# Reading a nanobody interface on a DUF2188 domain

The surface this nanobody covers is a patch of β-strands, where valines lie beside histidines and glutamates, together with the neighbouring loops, one of them rich in arginine. It belongs to a DUF2188 domain-containing protein from Saccharopolyspora. All structures and outcomes here are computed, so however believable they look, they are predictions and not measurements.

Target sequence: MSVLHVVPAERIGDGWKVVGADAAERRVPCQADAVEDACLELRYEGGEVVIHDLRGRVRDKRTVRPG

Starting nanobody: QVQLQESGGGLVQAGGSLRLSCAASGGTFSRFAMAWFRQAPGKAREFAAGISSSGSSTDYEDSVKGRFTISRDNAKNTMYLQMNSLKPEDTAVYYCAARIFDLFSALRDENAYYYWGKGTQVTVSS

This is the structural model for those sequences.
Amino acid sequence: MSVLHVVPAERIGDGWKVVGADAAERRVPCQADAVEDACLELRYEGGEVVIHDLRGRVRDKRTVRPG
Amino acid sequence: QVQLQESGGGLVQAGGSLRLSCAASGGTFSRFAMAWFRQAPGKAREFAAGISSSGSSTDYEDSVKGRFTISRDNAKNTMYLQMNSLKPEDTAVYYCAARIFDLFSALRDENAYYYWGKGTQVTVSS
Repeated sequence: MSVLHVVPAERIGDGWKVVGADAAERRVPCQADAVEDACLELRYEGGEVVIHDLRGRVRDKRTVRPG
Repeated sequence: QVQLQESGGGLVQAGGSLRLSCAASGGTFSRFAMAWFRQAPGKAREFAAGISSSGSSTDYEDSVKGRFTISRDNAKNTMYLQMNSLKPEDTAVYYCAARIFDLFSALRDENAYYYWGKGTQVTVSS
């Protein structure tokens, strides 16, 4: 099962990141867009998007069904 | 995809030592902060020890400080817990946990950890 993490960037104001377990990452300006971007990436194979708060805690998860 | 496998648990007499290992597969191990949590029978799971992704920073629960040493070998994708001077109250299932990046949360913050092993039993007899 593929997992993508939506985490805050290292600096306040630098947005959010979509990060895979293989350390591949990309920057997205806001959390909502990062979540949507992650869900789109998983739309064919399915998986889980794990959403972290500003302190790094897991706050929510989205399951993406294989399409 | 990321899998954590604990090993090294077992039965040991009080005063003895054990070394736990947590082998990681999937993903890039050097990017994960790691921790050991333990759950004694009938109790909530609690933090035992944590280590930053580089190994430069560690944290310990007060009752194990000085007796347990957490370490990691990023070339082998493995984290370790050396447990010395074991006591019966150390009896628990020990879980390996991993989280993405050394973000702002403390190493002991259980809610920051997404990846978990199935646990290994440590039993310390008097």

Numbering runs sequentially along each chain, with no antibody scheme. At the start, the binder's CDR1 rests against target A21 to A23, while CDR3 reaches from the strands to the loop carrying target R55, R57 and V58. Every edit is in the binder, and each design is compared with its parent, the best design up to that point.

## I100H

Binder I100, in CDR3, packs against target H5. What is the expected effect of I100H on binding?

Prediction: Expected to diminish binding greatly.

No reliable pose emerges. A polar, rigid ring may fit poorly where an aliphatic side chain meets the target's histidine. The parent stays.

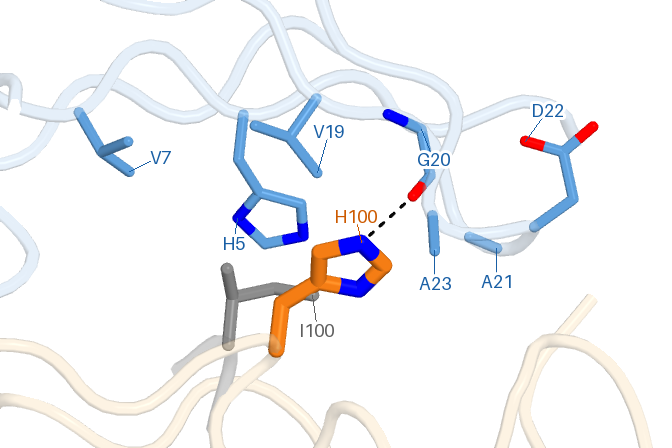
I100H (old side chain gray, new one orange) is shown with target residues in blue, including H5, V7 and V19. Each close-up shows one of several predicted models, with close polar atoms joined by dashes; the discussion ignores those that don't recur across predictions.

## R31A + L103R + N111Q

Binder R31, in CDR1, leans on target A23. In CDR3, L103 has no stable contact, while N111 packs against target R57 and forms a backbone-to-backbone hydrogen bond with target V58. Is this variant an upgrade or a downgrade?

Prediction: An upgrade in modelled binding.

A31 and Q111 keep the old contacts, and R103 hydrogen-bonds to the backbone of target L54. Binder T28 gains target D22 and F101 gains target G56, while S105 loses its bond to the target R55 backbone. Arginine's long polar reach may help, but no edit is isolated. All three carry forward.

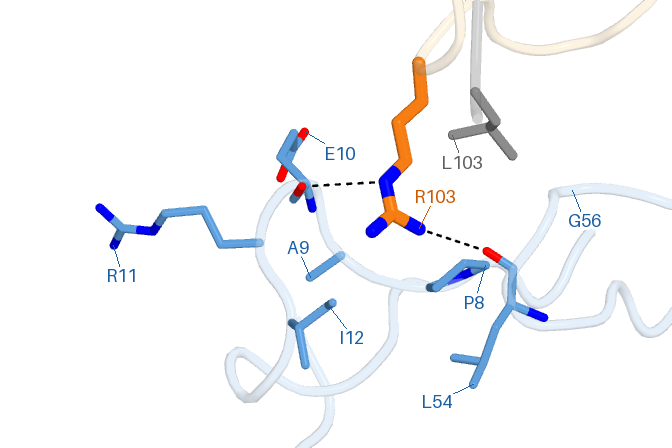
L103R is shown near target A9, E10 and L54.

## I100A

In this parent, binder I100 touches target H5 and V19. Is binding preserved, improved or reduced following I100A?

Prediction: Sharply reduced in the model.

A100 reaches target H5 but not V19. Binder F104 settles against target P8, A9 and E10, and R103 loses its bond to target L54. In this setting, the smaller side chain probably leaves a gap and lets CDR3 shift. The edit is dropped.

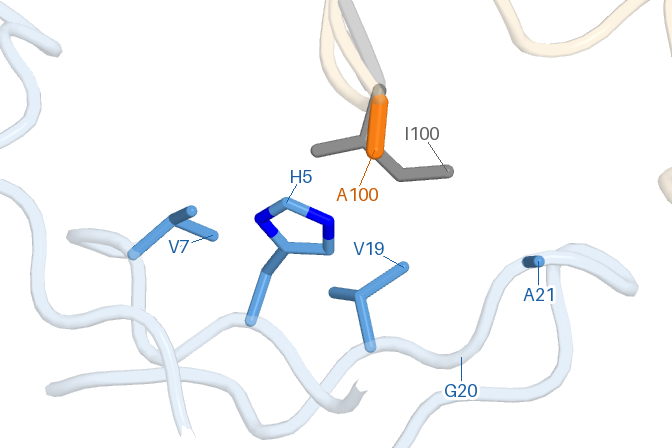
I100A is shown with target H5, V7 and V19.

## F32L + F104M + D109N

Binder F32, in CDR1, grazes target A21. In CDR3, F104 has no lasting contact, and D109 packs against target R57 and forms a salt bridge with it. Does this variant improve binding?

Prediction: No, a large computed regression.

The model cannot place the binder with confidence. Neutralizing D109 removes the charge that pairs with the arginine, a plausible cause, though losing either aromatic ring could contribute. The parent stands.

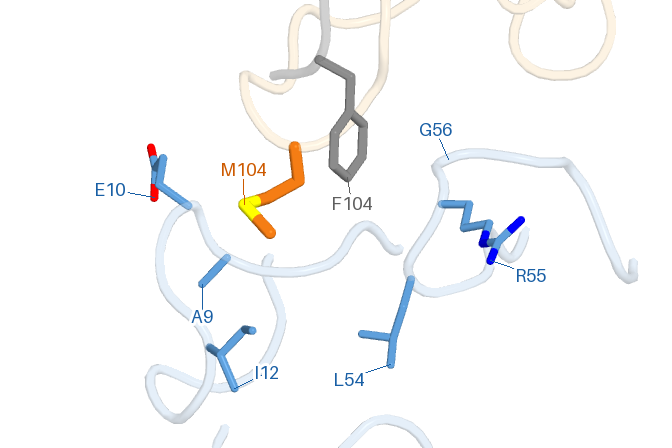
F104M is shown near target E10, L54 and R55.

## F101Y + D109S + Y114K

All three sites are in CDR3. Binder F101 contacts target V7 and G56, and D109 pairs with target R57. Y114 lies against target V3, H5, V50 and K61 and hydrogen-bonds to target E48. Is there any binding penalty?

Prediction: Yes, a heavy predicted penalty.

No dependable pose results. Both the salt bridge and a broadly packed ring are removed, so the effect of the extra hydroxyl at 101 cannot be read. None of the edits is kept.

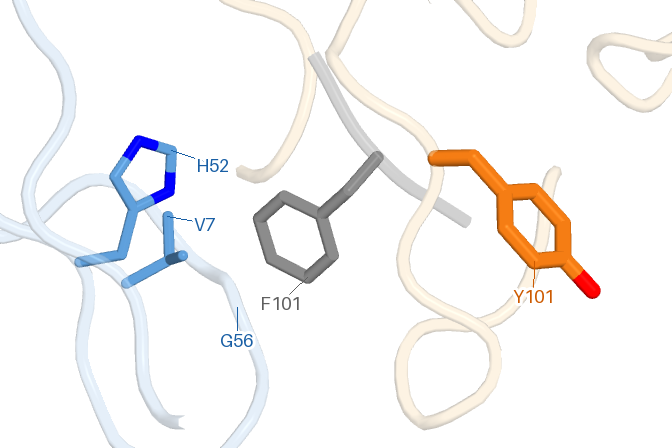
F101Y, laid onto the parent's pose, is shown with target V7, H52 and G56.

## R103L + F104I + Q111S

Binder R103 bonds to the target L54 backbone, F104 lacks a regular partner, and Q111 holds target R57 and V58. Is this variant predicted to bind more strongly?

Prediction: No, it is expected to bind more weakly.

L103 only brushes target E10, while I104 packs against target P8, E10 and R55. S111 keeps the contacts of Q111, as suits a hydrogen bond made by the backbone. Binder S105 regains target R55, but F101 leaves target V7 and G56. The new contacts may not repay those lost at 101 and 103. The parent remains.

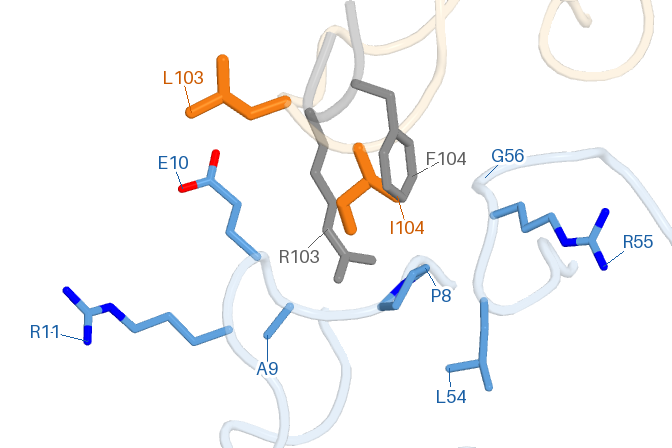
F104I and R103L are shown with target P8, E10, L54 and R55.

## Y115F

Binder Y115, in CDR3, both packs against target H5 and hydrogen-bonds to it. What should Y115F do to binding?

Prediction: Expected to diminish binding severely.

The complex has no trustworthy pose. Phenylalanine keeps the ring and lacks only the hydroxyl, suggesting that the hydrogen bond to the histidine is an important anchor. Tyrosine stays.

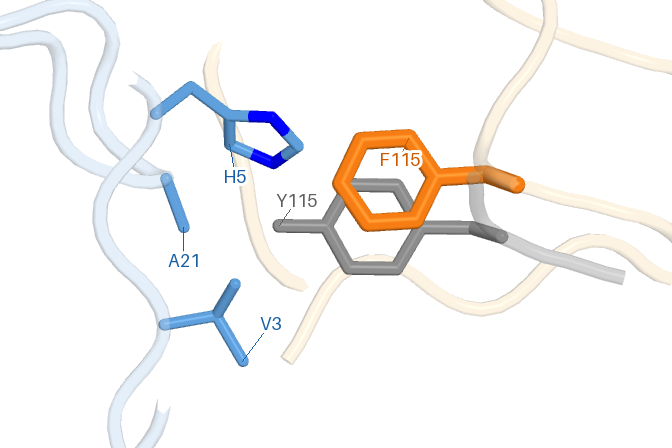
Y115F is shown with target V3, H5 and A21.

## A31K

Binder A31 rests on target A23. For binding, is A31K an upgrade or a downgrade?

Prediction: Neither; a sideways move in the model.

K31 still touches target A23, and binder R103 loses its bond to target L54. Arginine, alanine and lysine all reach A23, so this contact seems to ask little of the side chain. The parent is retained.

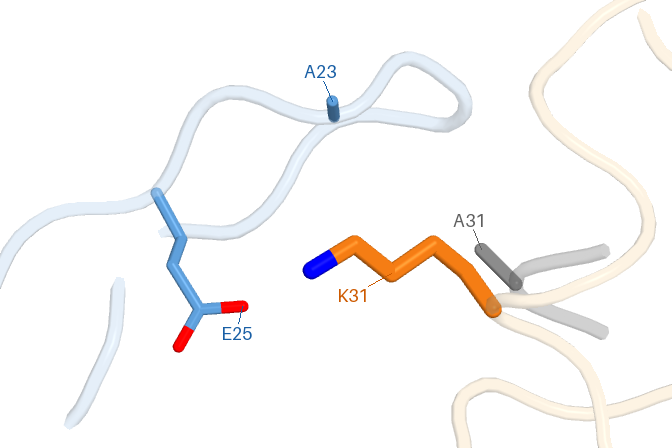
A31K is shown beside target A23 and E25.

## I100T + Q111V + Y114R

Binder I100 contacts target H5 and V19, and Q111 sits on target R57 and V58. Y114 covers target V3, H5, V50 and K61 while bonding to target E48. Is binding preserved, improved or reduced?

Prediction: Greatly reduced, as computed.

No credible pose is found. Arginine could in principle pair with the target's glutamate, but it is probably a poor substitute for a ring lying across valines. The other edits may share the cost, and all are dropped.

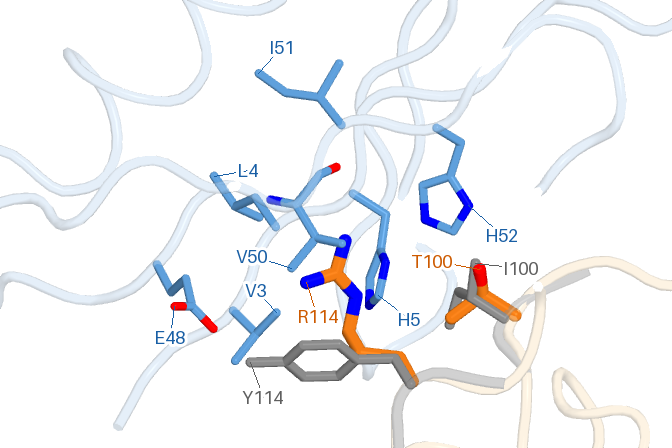
Y114R and I100T, overlaid on the parent's pose, are shown with target V3, H5, E48 and V50.

## Y114K

Binder Y114 spans target V3, H5, V50 and K61, with a hydrogen bond to target E48. Does Y114K alone improve binding?

Prediction: No, a major predicted regression.

This edit is enough to leave the pose unresolved. Lysine likely fails to cover the valines as the flat ring does, and it brings positive charge near target K61. The parent is unchanged.

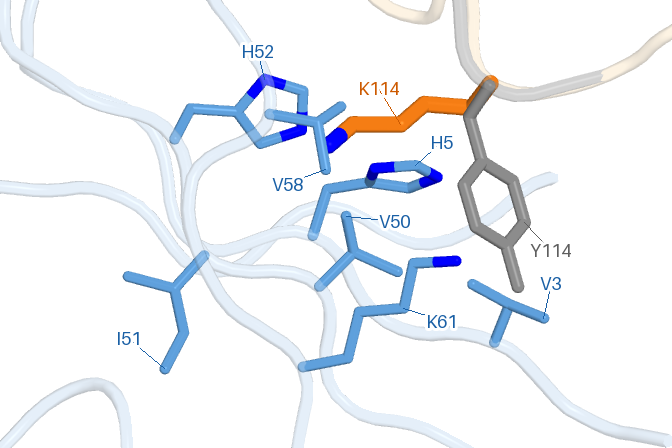
Y114K, set onto the parent's pose, is shown with target V3, H5, V50 and K61.

## D109N

Binder D109 packs against target R57 and forms a salt bridge with it. Is there any binding penalty from D109N alone?

Prediction: Yes, a steep modelled penalty.

N109 merely skims target R55 and R57. Binder F104 gains target E10 and S105 bonds to the target R55 backbone, while R103 loses target L54. Asparagine is nearly the size of aspartate, so the negative charge appears to be what counts. Aspartate stays.

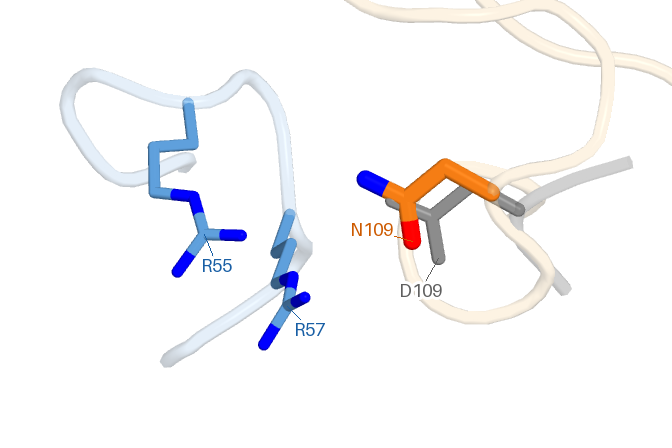
D109N is shown with target R55 and R57.

## A31K + R99N + I100A

Binder A31 touches target A23, R99 in CDR3 has no persistent target contact, and I100 packs against target H5 and V19. Is this variant predicted to bind more strongly?

Prediction: Yes, it is expected to bind more strongly.

K31 keeps target A23, A100 keeps only target H5, and N99 has no stable partner. CDR1 engages differently: binder F29 meets target A21, and F32 meets target H5 and V19. Binder T28 loses its bond to the target D22 backbone, and R103 its bond to target L54.

On this same parent, A31K alone is neutral and I100A alone is very costly, so the gain seems to need R99N, by itself or in combination. Perhaps shrinking both 99 and 100 lets F32 take over the packing that isoleucine supplied. All three edits carry forward.

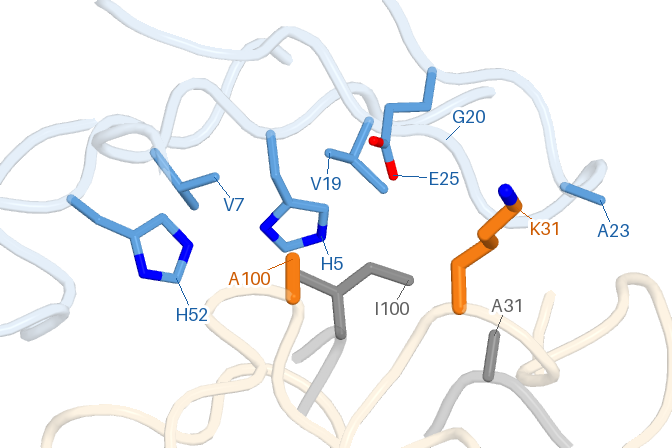
I100A and A31K are shown with target H5, V19, A23 and E25.

## G27R + F32G + Y114H

Binder G27, in CDR1, lightly touches target A21, and F32 now packs against target H5, V19, G20 and A21. Y114 covers target V3, H5 and V50 and bonds to target E48. What effect on binding is expected?

Prediction: Expected to diminish binding drastically.

The binder finds no convincing position. Deleting one ring and shrinking another probably strips much of the packing around target H5, though the edits cannot be separated. The parent holds.

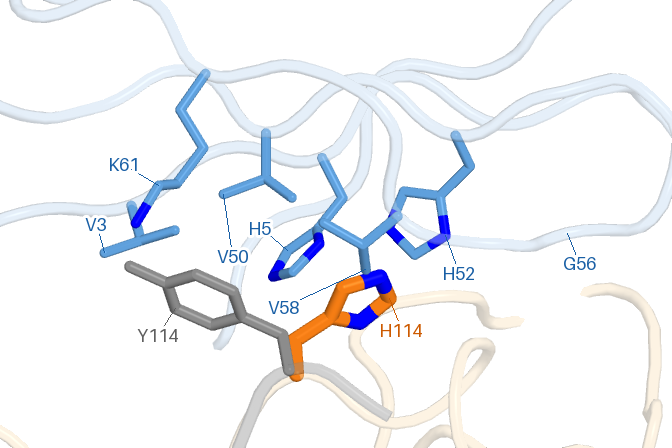
Y114H, superimposed on the parent's pose, is shown with target V3, H5 and V50.

## F29M

Binder F29, in CDR1, packs against target A21. Is F29M an upgrade or a downgrade?

Prediction: An upgrade in computed binding.

M29 only grazes target A21. Binder R103 gains a hydrogen bond to the target A9 backbone, and F32 loses target V19. These contacts do not clearly explain the gain, though flexible methionine may let the loops settle better. F29M carries forward.

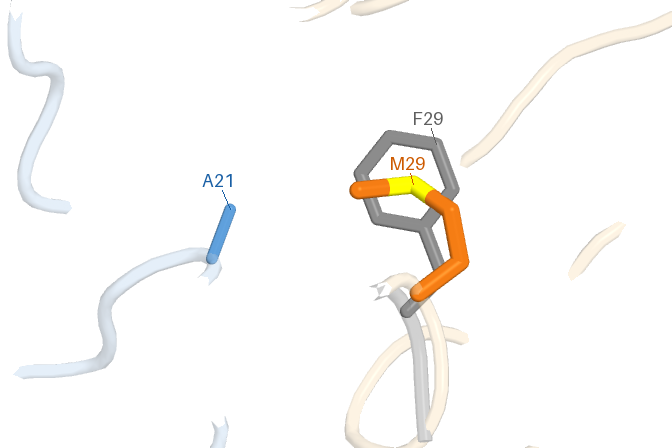
F29M is shown beside target A21.

## G27R + K31Q + Y114F

Binder G27 just reaches target A21, and K31 rests on target A23. Y114 packs against target V3, H5 and V50 and bonds to target E48. Is binding preserved, improved or reduced?

Prediction: Much reduced in the model.

R27 bonds to the target G20 backbone, and Q31 moves to target V19. F114 touches target H5, V50 and V58, losing V3 and E48. Binder A100 gains target V19 and F101 gains target V7, but T28 lets go of target A21 to A23. The missing hydroxyl, a displaced CDR1 or both could be responsible. The edits are discarded.

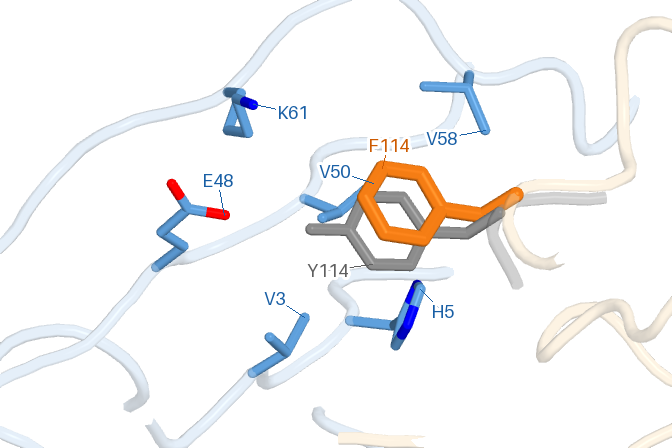
Y114F is shown with target V3, H5, E48, V50 and V58.

## F32Q + D109H + Y115I

Binder F32 contacts target H5, G20 and A21, D109 pairs with target R57, and Y115 packs against and bonds to target H5. Does this variant improve binding?

Prediction: No, a severe modelled regression.

No pose can be trusted. Losing the charge at 109 and the hydroxyl at 115 each proved costly in an earlier parent, so this result says little about F32Q itself. The parent stays.

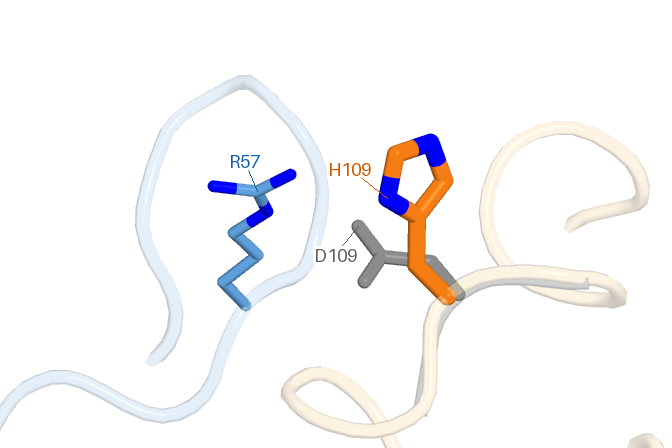
D109H, placed on the parent's pose, is shown with target R57.

## T28I

Binder T28, in CDR1, makes a backbone-to-backbone hydrogen bond with target A21 and packs against target D22 and A23. Is there any binding penalty from T28I?

Prediction: Yes, a predicted penalty.

I28 retains only a faint contact with target A21. Binder K31 trades target A23 for a bond to the target G20 backbone, F32 loses target H5 and G20, and Y114 gains target V58. A bulkier, nonpolar side chain probably pushes CDR1 out of register, showing how even a backbone bond can depend on side-chain fit. Threonine stays.

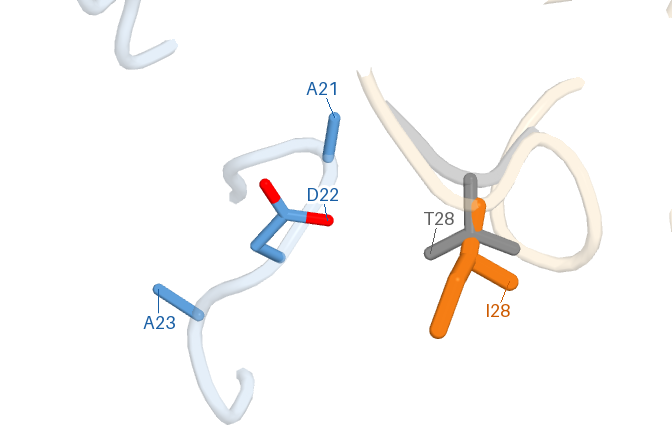
T28I is shown with target A21, D22 and A23.

## The final design

The best design overall is the one produced by F29M. Relative to the start it carries F29M + R31K + R99N + I100A + L103R + N111Q, and it is predicted to bind far better, with a confidently modelled interface.

Final nanobody: QVQLQESGGGLVQAGGSLRLSCAASGGTMSKFAMAWFRQAPGKAREFAAGISSSGSSTDYEDSVKGRFTISRDNAKNTMYLQMNSLKPEDTAVYYCAANAFDRFSALRDEQAYYYWGKGTQVTVSS

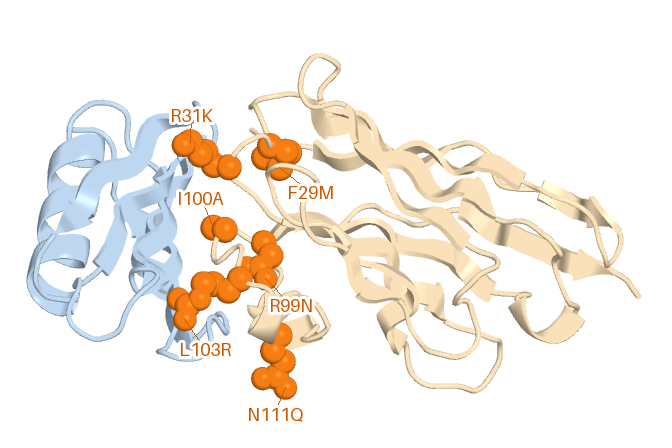
The final complex shows the target in pale blue, the binder in pale orange and the side chains that differ from the start as orange spheres.

## What this target wants

The predictions favor tyrosines at binder 114 and 115. Y114 lays its ring over target V3, H5 and V50 while bonding to target E48, and Y115 packs against and bonds to target H5. They also favor aspartate at binder 109, opposite target R57, and small, polar threonine at 28, along target A21 to A23.

Around these anchors, binder F32 packs against target H5, G20 and A21, F101 meets target P8, R55 and G56, and R103 bonds to the backbone of target A9 and E10, although none is tested alone. Methionine is preferred to phenylalanine at binder 29. Binder 31 accepts short or long side chains, and 111 keeps its backbone bond to target V58 as asparagine, glutamine or serine.

The predictions argue against a positive charge at binder 114, losing the hydroxyl at 115, neutralizing 109, and placing isoleucine at 28 or histidine at 100. Alanine at 100 is favored only in the company of N99 and K31, so those positions are best judged together.